# Side-chain requirements of a nanobody against a DinB family protein

The target is a DinB family protein from Gammaproteobacteria: MDLSSNFRMLAVYNQRMNKQLLRVCSKLTHEQLHQNTNSFFPTIMAHWNHILFGDLIMLQRLVANELVSVEATVLEKLPLAKSVSDTFASNLDSLSELRGLVDSIYIEITKQFTADSCNQIVRYTTTEGQVIERTVGEFCQHIFNHQTHHRGQLTCLLSQFGLDFGCTDLPMIVPEGIRT

The starting binder is a 125-residue nanobody: QVQLVESGGGSVQAGGSLRLSCAASGNRWLLVAMGWFRQGPGKEREGVASIIRGTDSTYYTDSVKGRFTISQDNAKNTIYLQMNSLKPEDTAMYFCAGGQVYEGGLLIPELWKYWGRGTQVTVSS

Predicted starting complex, target first:
């Protein structure tokens, strides 16, 4: 198994888990979605917006380094990530629409990776002004790690609201494995 | 991918004003921030003023605070630099820049990917 096939599998996991958790979140009221939960981010909506921030800023870096191709008409539908505190959507329907578009893009860009392209360098600037270089492999591992980390925070909050968020096990969510 | 075209440079007497413009074209989705940089005679390029596009987040170097104002017209993909109370020390080639630059790096020239050709500003005493 190479990193490129691993990332294709993780993109499918990401898409399916986001659909599942957003369906669970649709059982919450607008007030509950914006309720201060005294957690790492104040609200469920803030957690979702932060996951979007991570995915958008990382996509921006991949595109700027010319490491993936995305059609201009698709990019025009996306907001730019500009600050860690960005809010891309204030209601669940708008969030779900943008989340779905971003997940579809990650499905497509991971198909462009090869074992060799995962060794190429991503050079980028952090939000604090530091210049960082990482291999595509390290960079993309962080993308999927970050998503799973913050979805873990979301499942904790959903459980505290008394909601069953279902199975999160990778073999159950992606039974086809690397054959995606 | 991005082209930046400056205009509005020229010669003025000390105490005068100039307004610089920079129009962006091409793949503007890559432009998180735009800004103004300058290089005076015998000096290194320095940040002057910058803005995160579509927000109120602006940064200024200390020597221009209260005298220079950066603004934007996002419909025209254009930024402006209003330069008031100009001093001979402001004499420099002024460059427009753009890129995926965030609050921590907004005045650091090495972090900006796209550059215009520059426009000369000369302030006589």
């Amino acid at each position: 198994m190479d990193l490129s096939s691993n990332f294709r599998m993780l993109a499918v996991y990401n898409q399916r888990m986001n659909k599942q958790l957003l369906r669970v979140c649709s059982k919450l009221t607008h007030e509950q979605l914006h309720q201060n939960t005294n957690s790492f981010f104040p609200t469920i909506m803030a957690h979702w917006n932060h996951i979007l921030f991570g995915d958008l800023i990382m996509l921006q870096r991949l595109v700027a380094n010319e490491l993936v191709s995305v059609e201009a008409t698709v990019l025009e539908k996306l907001p730019l990530a500009k600050s860690v505190s960005d809010t891309f959507a204030s209601n669940l329907d708008s969030l779900s629409e943008l989340r779905g578009l971003v997940d579809s893009i990650y499905i497509e860009i991971t198909k462009q990776f090869t074992a060799d392209s995962c060794n190429q360098i991503v050079r980028y600037t952090t939000t604090e002004g530091q210049v960082i270089e990482r291999t595509v492999g390290e960079f993309c591992q962080h993308i999927f790690n970050h998503q799973t980390h913050h979805r873990g925070q979301l499942t904790c909050l959903l459980s505290q609201f008394g909601l069953d968020f279902g199975c999160t096990d990778l073999p159950m969510i992606v039974p086809e494995g690397i054959r995606t | 991918q991005v082209q930046l075209v400056e205009s509005g440079g020229g010669s003025v007497q000390a105490g005068g004003s100039l307004r610089l413009s920079c129009a962006a074209s091409g793949n503007r989705w890559l432009l998180v921030a735009m800004g103004w940089f300058r290089q005076g005679p015998g000096k290194e390029r320095e940040g002057v003023a910058s803005i995160i596009r579509g927000t109120d987040s602006t940064y200024y170097t200390d020597s221009v605070k209260g005298r220079f104002t950066i603004s934007q017209d996002n419909a025209k993909n254009t930024i402006y630099l209003q330069m008031n109370s100009l001093k001979p020390e402001d004499t420099a080639m002024y460059f427009c820049a753009g890129g995926q630059v965030y609050e921590g790096g907004l005045l650091i020239p090495e972090l900006w990917k796209y550059w215009g050709r520059g426009t000369q500003v000369t302030v006589s005493s």

Structures and outcomes alike are computed rather than measured, so every effect on binding is a prediction. Numbering runs sequentially along each chain, not by an antibody scheme, and residues belong to the binder unless assigned to the target.

The site comprises a largely hydrophobic helical face around target Q60, a loop spanning target L78 to K82, and a turn between strands at target T125 to V131. In CDR1, W29 lies against target L59, Q60, V63, L75, L78 and L80, while L30 covers target V63 and A64. V32 and CDR2 meet target K82, and CDR3 reaches both the helical face and the turn. Each variant is built on and compared with the reference, the best design so far.

## CDR1 and the helical face

R28N/W29T/E103T is classified as strongly affinity-reducing in the prediction. Besides its packing, W29 hydrogen-bonds to the backbone of target L75 and L78, whereas R28 and E103 only graze the target. The variant has no reliable pose. Threonine is probably too small to cover the same surface, although the substitutions are not separated.

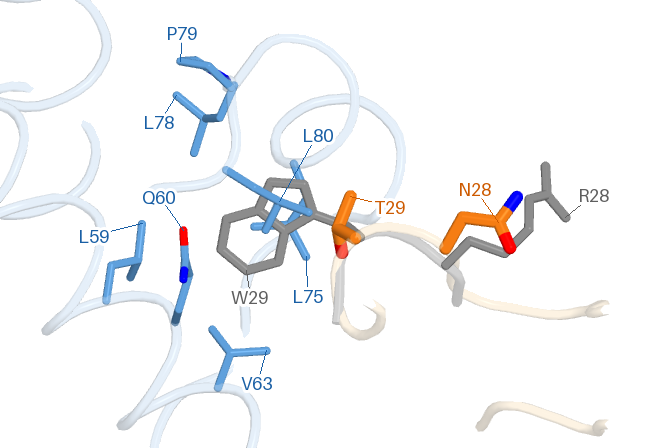
W29T and R28N laid onto the reference pose near target L59, L75 and L80, with old side chains gray, new ones orange and target residues blue. Only one of the repeated predictions is pictured each time, with dashes for its possible hydrogen bonds; the text goes by what most predictions agree on, which may be fewer bonds.

In our computational screen, W29F/E110P/L111Y is predicted to weaken binding greatly. Phenylalanine keeps an aromatic ring but lacks the indole hydrogen-bond donor, tyrosine enlarges a side chain resting on target T125 and G129, and proline constrains a position with no stable contact. Without a dependable model of the complex, any of these could be responsible.

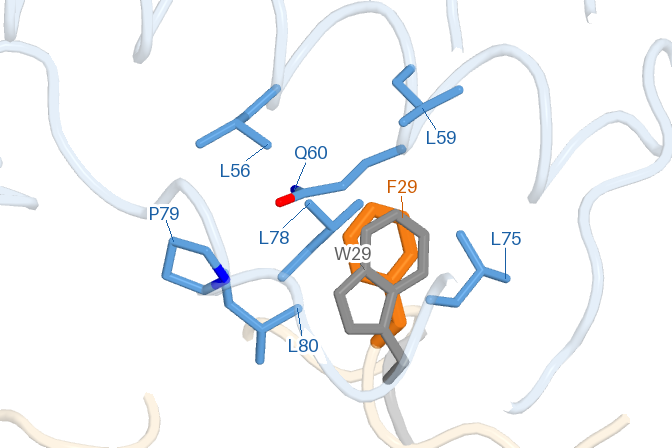
W29F beside target L56, L59, Q60, L75 and L78.

R28L/L31V/W112Y weakens predicted affinity for the target. R28 and L31 only brush target L80, and W112 makes no lasting contact. The variant cannot be placed with confidence, and the contacts do not explain why.

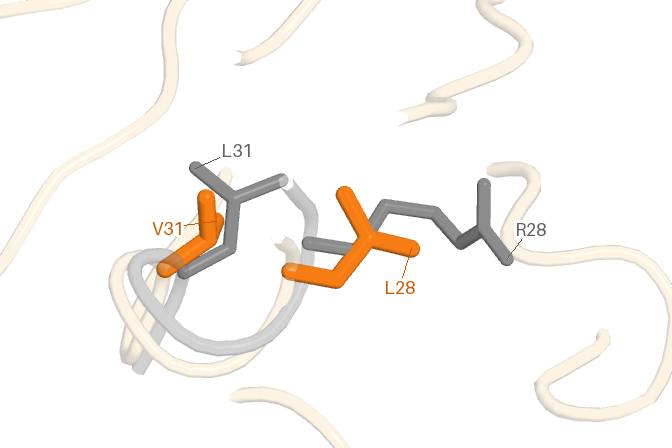
L31V and R28L, with no target residue near enough to draw.

## CDR2, the target turn and the rim

R53K/T55N/G104I falls in the strongly affinity-reducing class by prediction. In the reference, R53 makes a backbone hydrogen bond to target K82, T55 skims that lysine, and G104 bonds backbone to backbone with target T127. No clear pose emerges for the variant. Branched isoleucine may resist a loop conformation that glycine adopts easily.

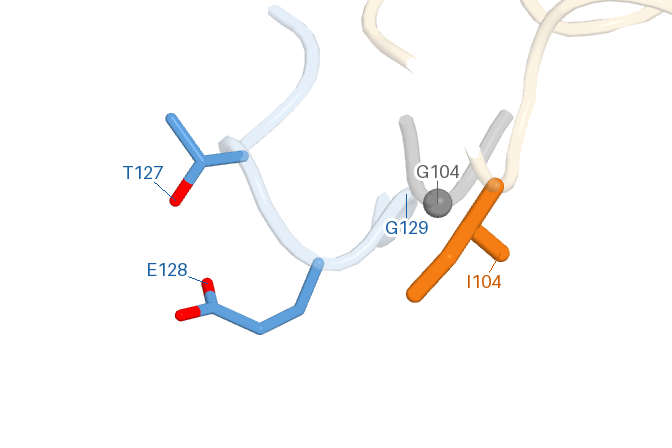
G104I beside target T127, E128 and G129.

Our screen predicts much weaker binding for N27E/G54S/G105T. The original residues lightly touch target L75, K82 and G129, respectively, and the variant's placement is uncertain. Such marginal contacts explain little, though replacing both glycines could reshape the loops.

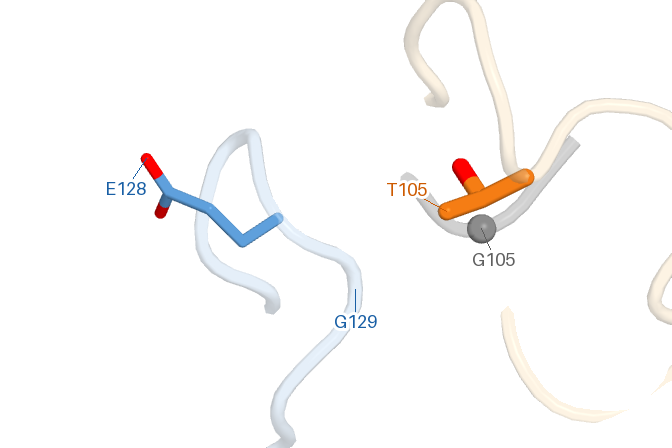
G105T beside target E128 and G129.

L31I/I52V/G54E sharply lowers modelled affinity. L31 sits at the edge of target L80, while I52 packs against target K82 with G54 just alongside. Glutamate might in principle pair with that lysine, but no trustworthy pose supports this. Shortening residue 52 or losing the glycine may outweigh any attraction.

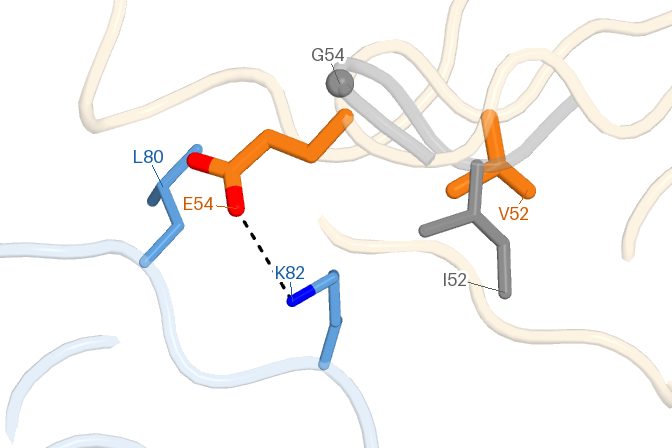
G54E and I52V beside target L80 and K82.

For N27R/E103D, the computed classification is strongly affinity-reducing. N27 makes only glancing contact with target L75, as E103 does with target T127. The variant finds no convincing pose, which these contacts do not account for. The starting design remains the reference.

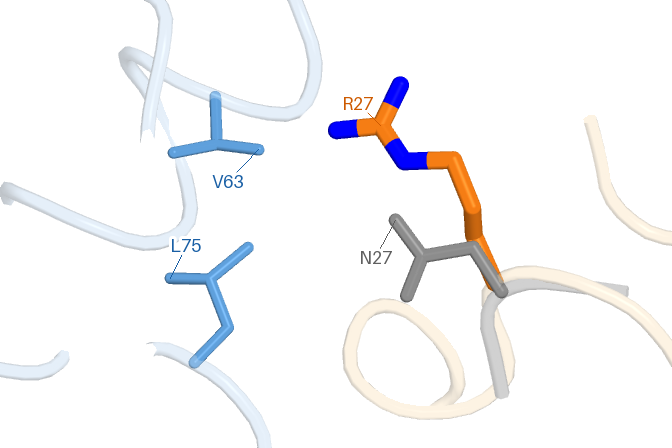
N27R beside target V63 and L75.

## Around target Q60 and T127

In the screen, W29F/Q100L/I108K is predicted to strengthen binding, and it becomes the reference. F29 keeps the packing partners of tryptophan without its hydrogen bonds, so those bonds appear dispensable. L100 gives up a hydrogen bond to the backbone of target Q60, still packs against that residue, and gains a backbone hydrogen bond to target T125. Residue 108, previously without stable contact, just reaches target G129.

Leucine may suit the largely nonpolar helical face better than glutamine, but no substitution can be credited alone. Since W29F is tolerated here, the earlier loss with W29F/E110P/L111Y more likely involves its companions.

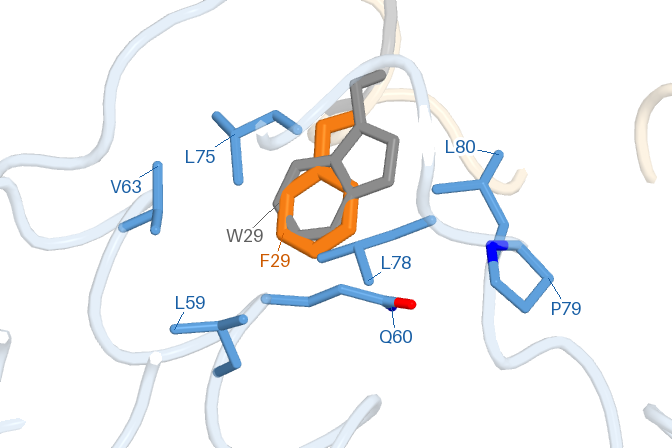
W29F among target L59, Q60, V63, L75, L78 and L80.

Y102Q/K108S/L111T reduces expected affinity. Y102 packs against target I57, K82 and T127 and hydrogen-bonds to target Q60; glutamine retains only target I57 and T127. T111 keeps target T125, but both it and S108 lose touch with target G129, and F29 slips off target V63. A new hydrogen bond from Q1 to target E66 does not make up the difference. The smaller polar side chains seem to cover too little surface.

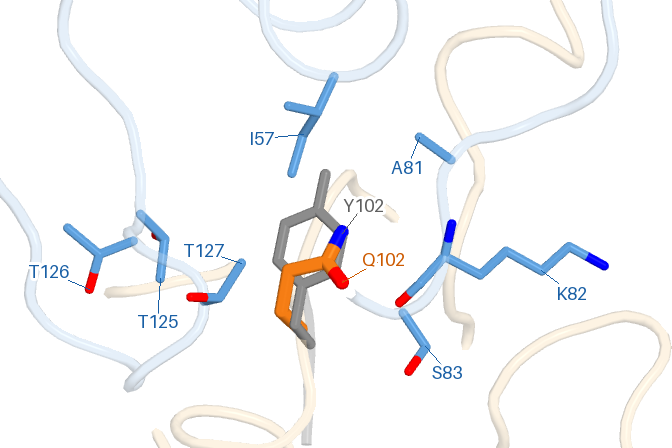
Y102Q beside target I57, K82 and T127.

R53G/G54N/G104L is classed as affinity-reducing in the model. Positions 53 and 54 keep their contacts with target K82, including the backbone hydrogen bond. L104, however, trades the backbone bond with target T127 for packing against target E128, and Y102 loses its bond to target Q60. Together with the G104I variant, this suggests that bulk at 104 disturbs the fit against the turn.

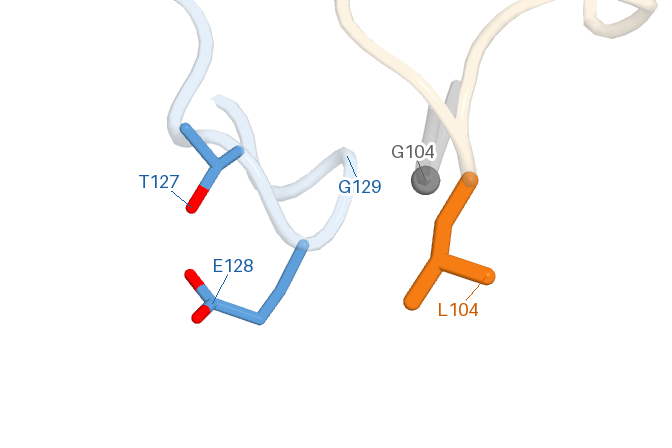
G104L beside target T127, E128 and G129.

## The flanks of CDR1 and CDR3

Our screen predicts stronger binding for R28L/L106P, which is carried forward as the reference. L28 grazes target L80 as arginine did, and residue 106 has no persistent contact before or after. The packing of F29 against target V63 and the bond from Y102 to target Q60 both disappear, so the contacts do not explain the gain. Proline might stiffen CDR3 in a useful conformation.

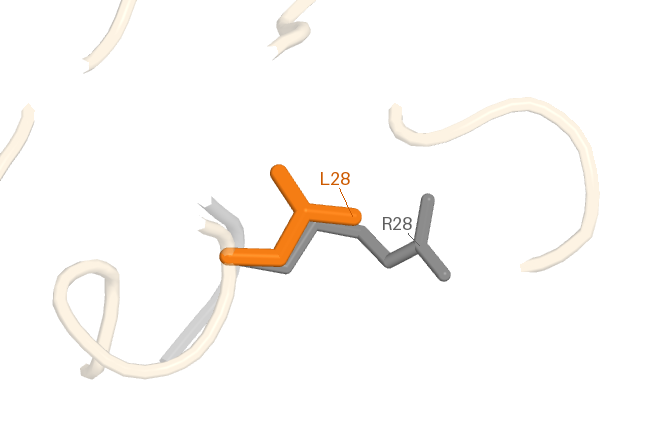
R28L, with no target residue close enough to show.

L30I/L31V/K113Q improves predicted affinity and becomes the reference. I30 holds target V63 and A64 and adds target Q60, while V31 stays at the margin of target L80. Q113 loses the hydrogen bond that lysine made to the backbone of target A64, and L100 now packs against that alanine. Broader nonpolar coverage of the helix plausibly outweighs the lost bond. With R28L and L31V both now accepted, W112Y becomes the likelier culprit in R28L/L31V/W112Y, although the backgrounds differ.

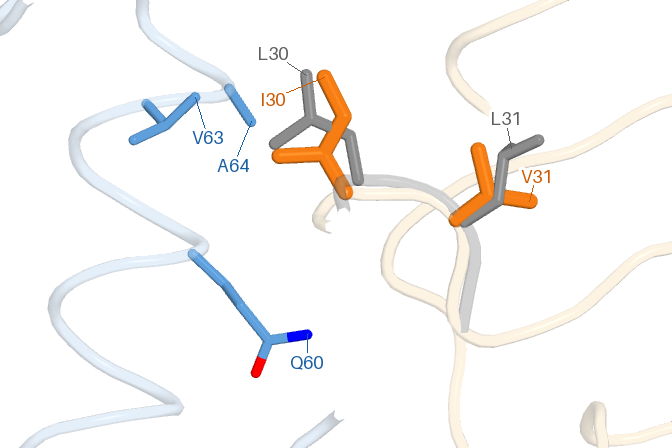
L30I and L31V near target Q60, V63 and A64.

The predicted classification of I52T/L111D is strongly affinity-reducing. T52 still packs against target K82, but D111 merely skims target T125 and V131, where leucine rested on target T125 and G129. The backbone bond between G104 and target T127 also goes. Added contacts from F29 to target L56, R53 to target L80 and Y102 to target Q60 do not compensate. A short, charged side chain is costly to bury and probably loosens CDR3 from the turn.

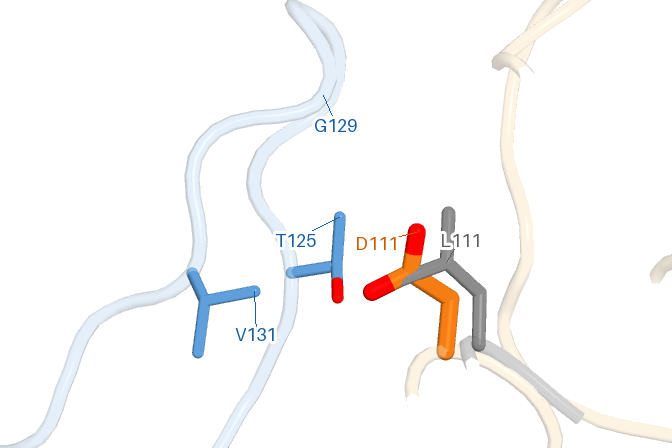
L111D beside target T125, G129 and V131.

## The patch beneath position 29

In our screen, F29I/G54S is predicted to weaken binding severely. In the reference, F29 packs against target L59, Q60, L75 and L78 and makes a backbone hydrogen bond to target Q60, while G54 hardly reaches target K82. The variant lacks a reliable pose. Isoleucine is hydrophobic but may be unable to replace a flat ring, and G54S may also contribute.

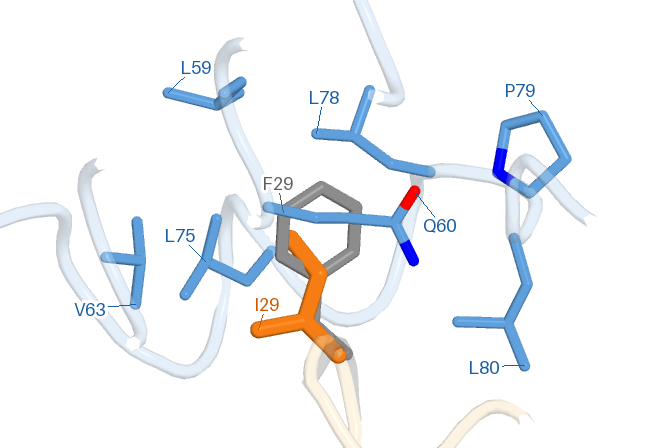
F29I laid onto the reference pose among target L59, Q60, L75 and L78.

L28Y/F29L greatly weakens computed affinity. L28 is peripheral, near target L80, so suspicion falls mainly on the loss of the well-packed F29 ring. The new contacts cannot be assigned confidently, but the result suggests that hydrophobicity alone is insufficient at 29.

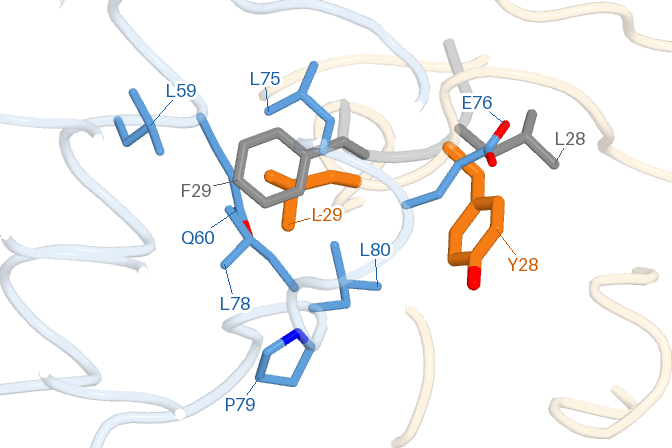
F29L and L28Y near target L59, Q60, L75, L78 and L80.

F29D/I30W/L111F is classified by prediction as strongly affinity-reducing. No credible pose results. In the reference geometry, aspartate would put a charge among target leucines, tryptophan could crowd target V63 and A64, and phenylalanine would add bulk at target T125 and G129. These effects cannot be separated, and the reference stands.

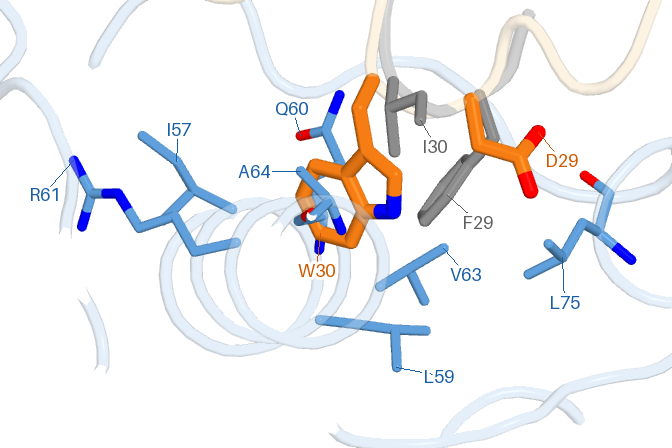
F29D and I30W laid onto the reference pose near target L59, Q60, V63 and A64.

## The interface as a whole

The best design carries R28L/W29F/L30I/L31V/Q100L/L106P/I108K/K113Q. Its interface is confidently modelled, and it is predicted to bind far better than the starting nanobody.

Its sequence is: QVQLVESGGGSVQAGGSLRLSCAASGNLFIVVAMGWFRQGPGKEREGVASIIRGTDSTYYTDSVKGRFTISQDNAKNTIYLQMNSLKPEDTAMYFCAGGLVYEGGPLKPELWQYWGRGTQVTVSS

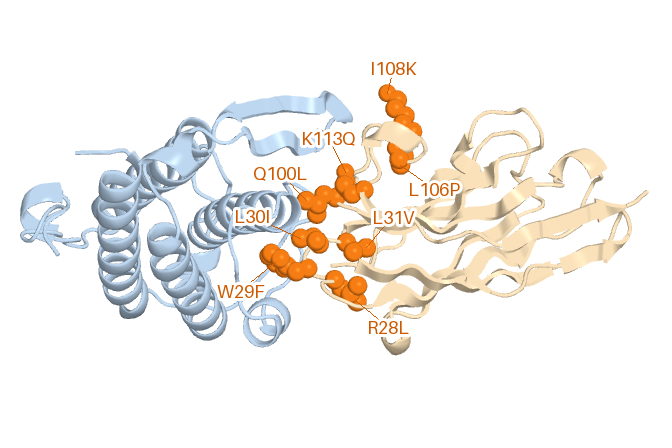
The whole final complex, with the target pale blue, the binder pale orange and side chains that differ from the start as orange spheres.

The predictions favor nonpolar coverage of the helical face: an aromatic ring at 29 against target L59, Q60, L75 and L78, isoleucine at 30 against target Q60, V63 and A64, and leucine at 100 against target Q60, R61 and A64. V32, I52, T55 and Y102 pack around target K82, with the large tyrosine also bridging to target I57 and T127. At the turn, the favored residues are glycine at 104, for its backbone bond to target T127, and leucine at 111. Several side-chain hydrogen bonds of the starting design appear expendable.

Because substitutions come in groups, each preference remains an inference. With that limit, the predictions argue against nonaromatic residues at 29, a smaller polar residue at 102, bulk at 104, polar, charged or aromatic replacements for L111, and replacing the loop glycines at 54 and 105.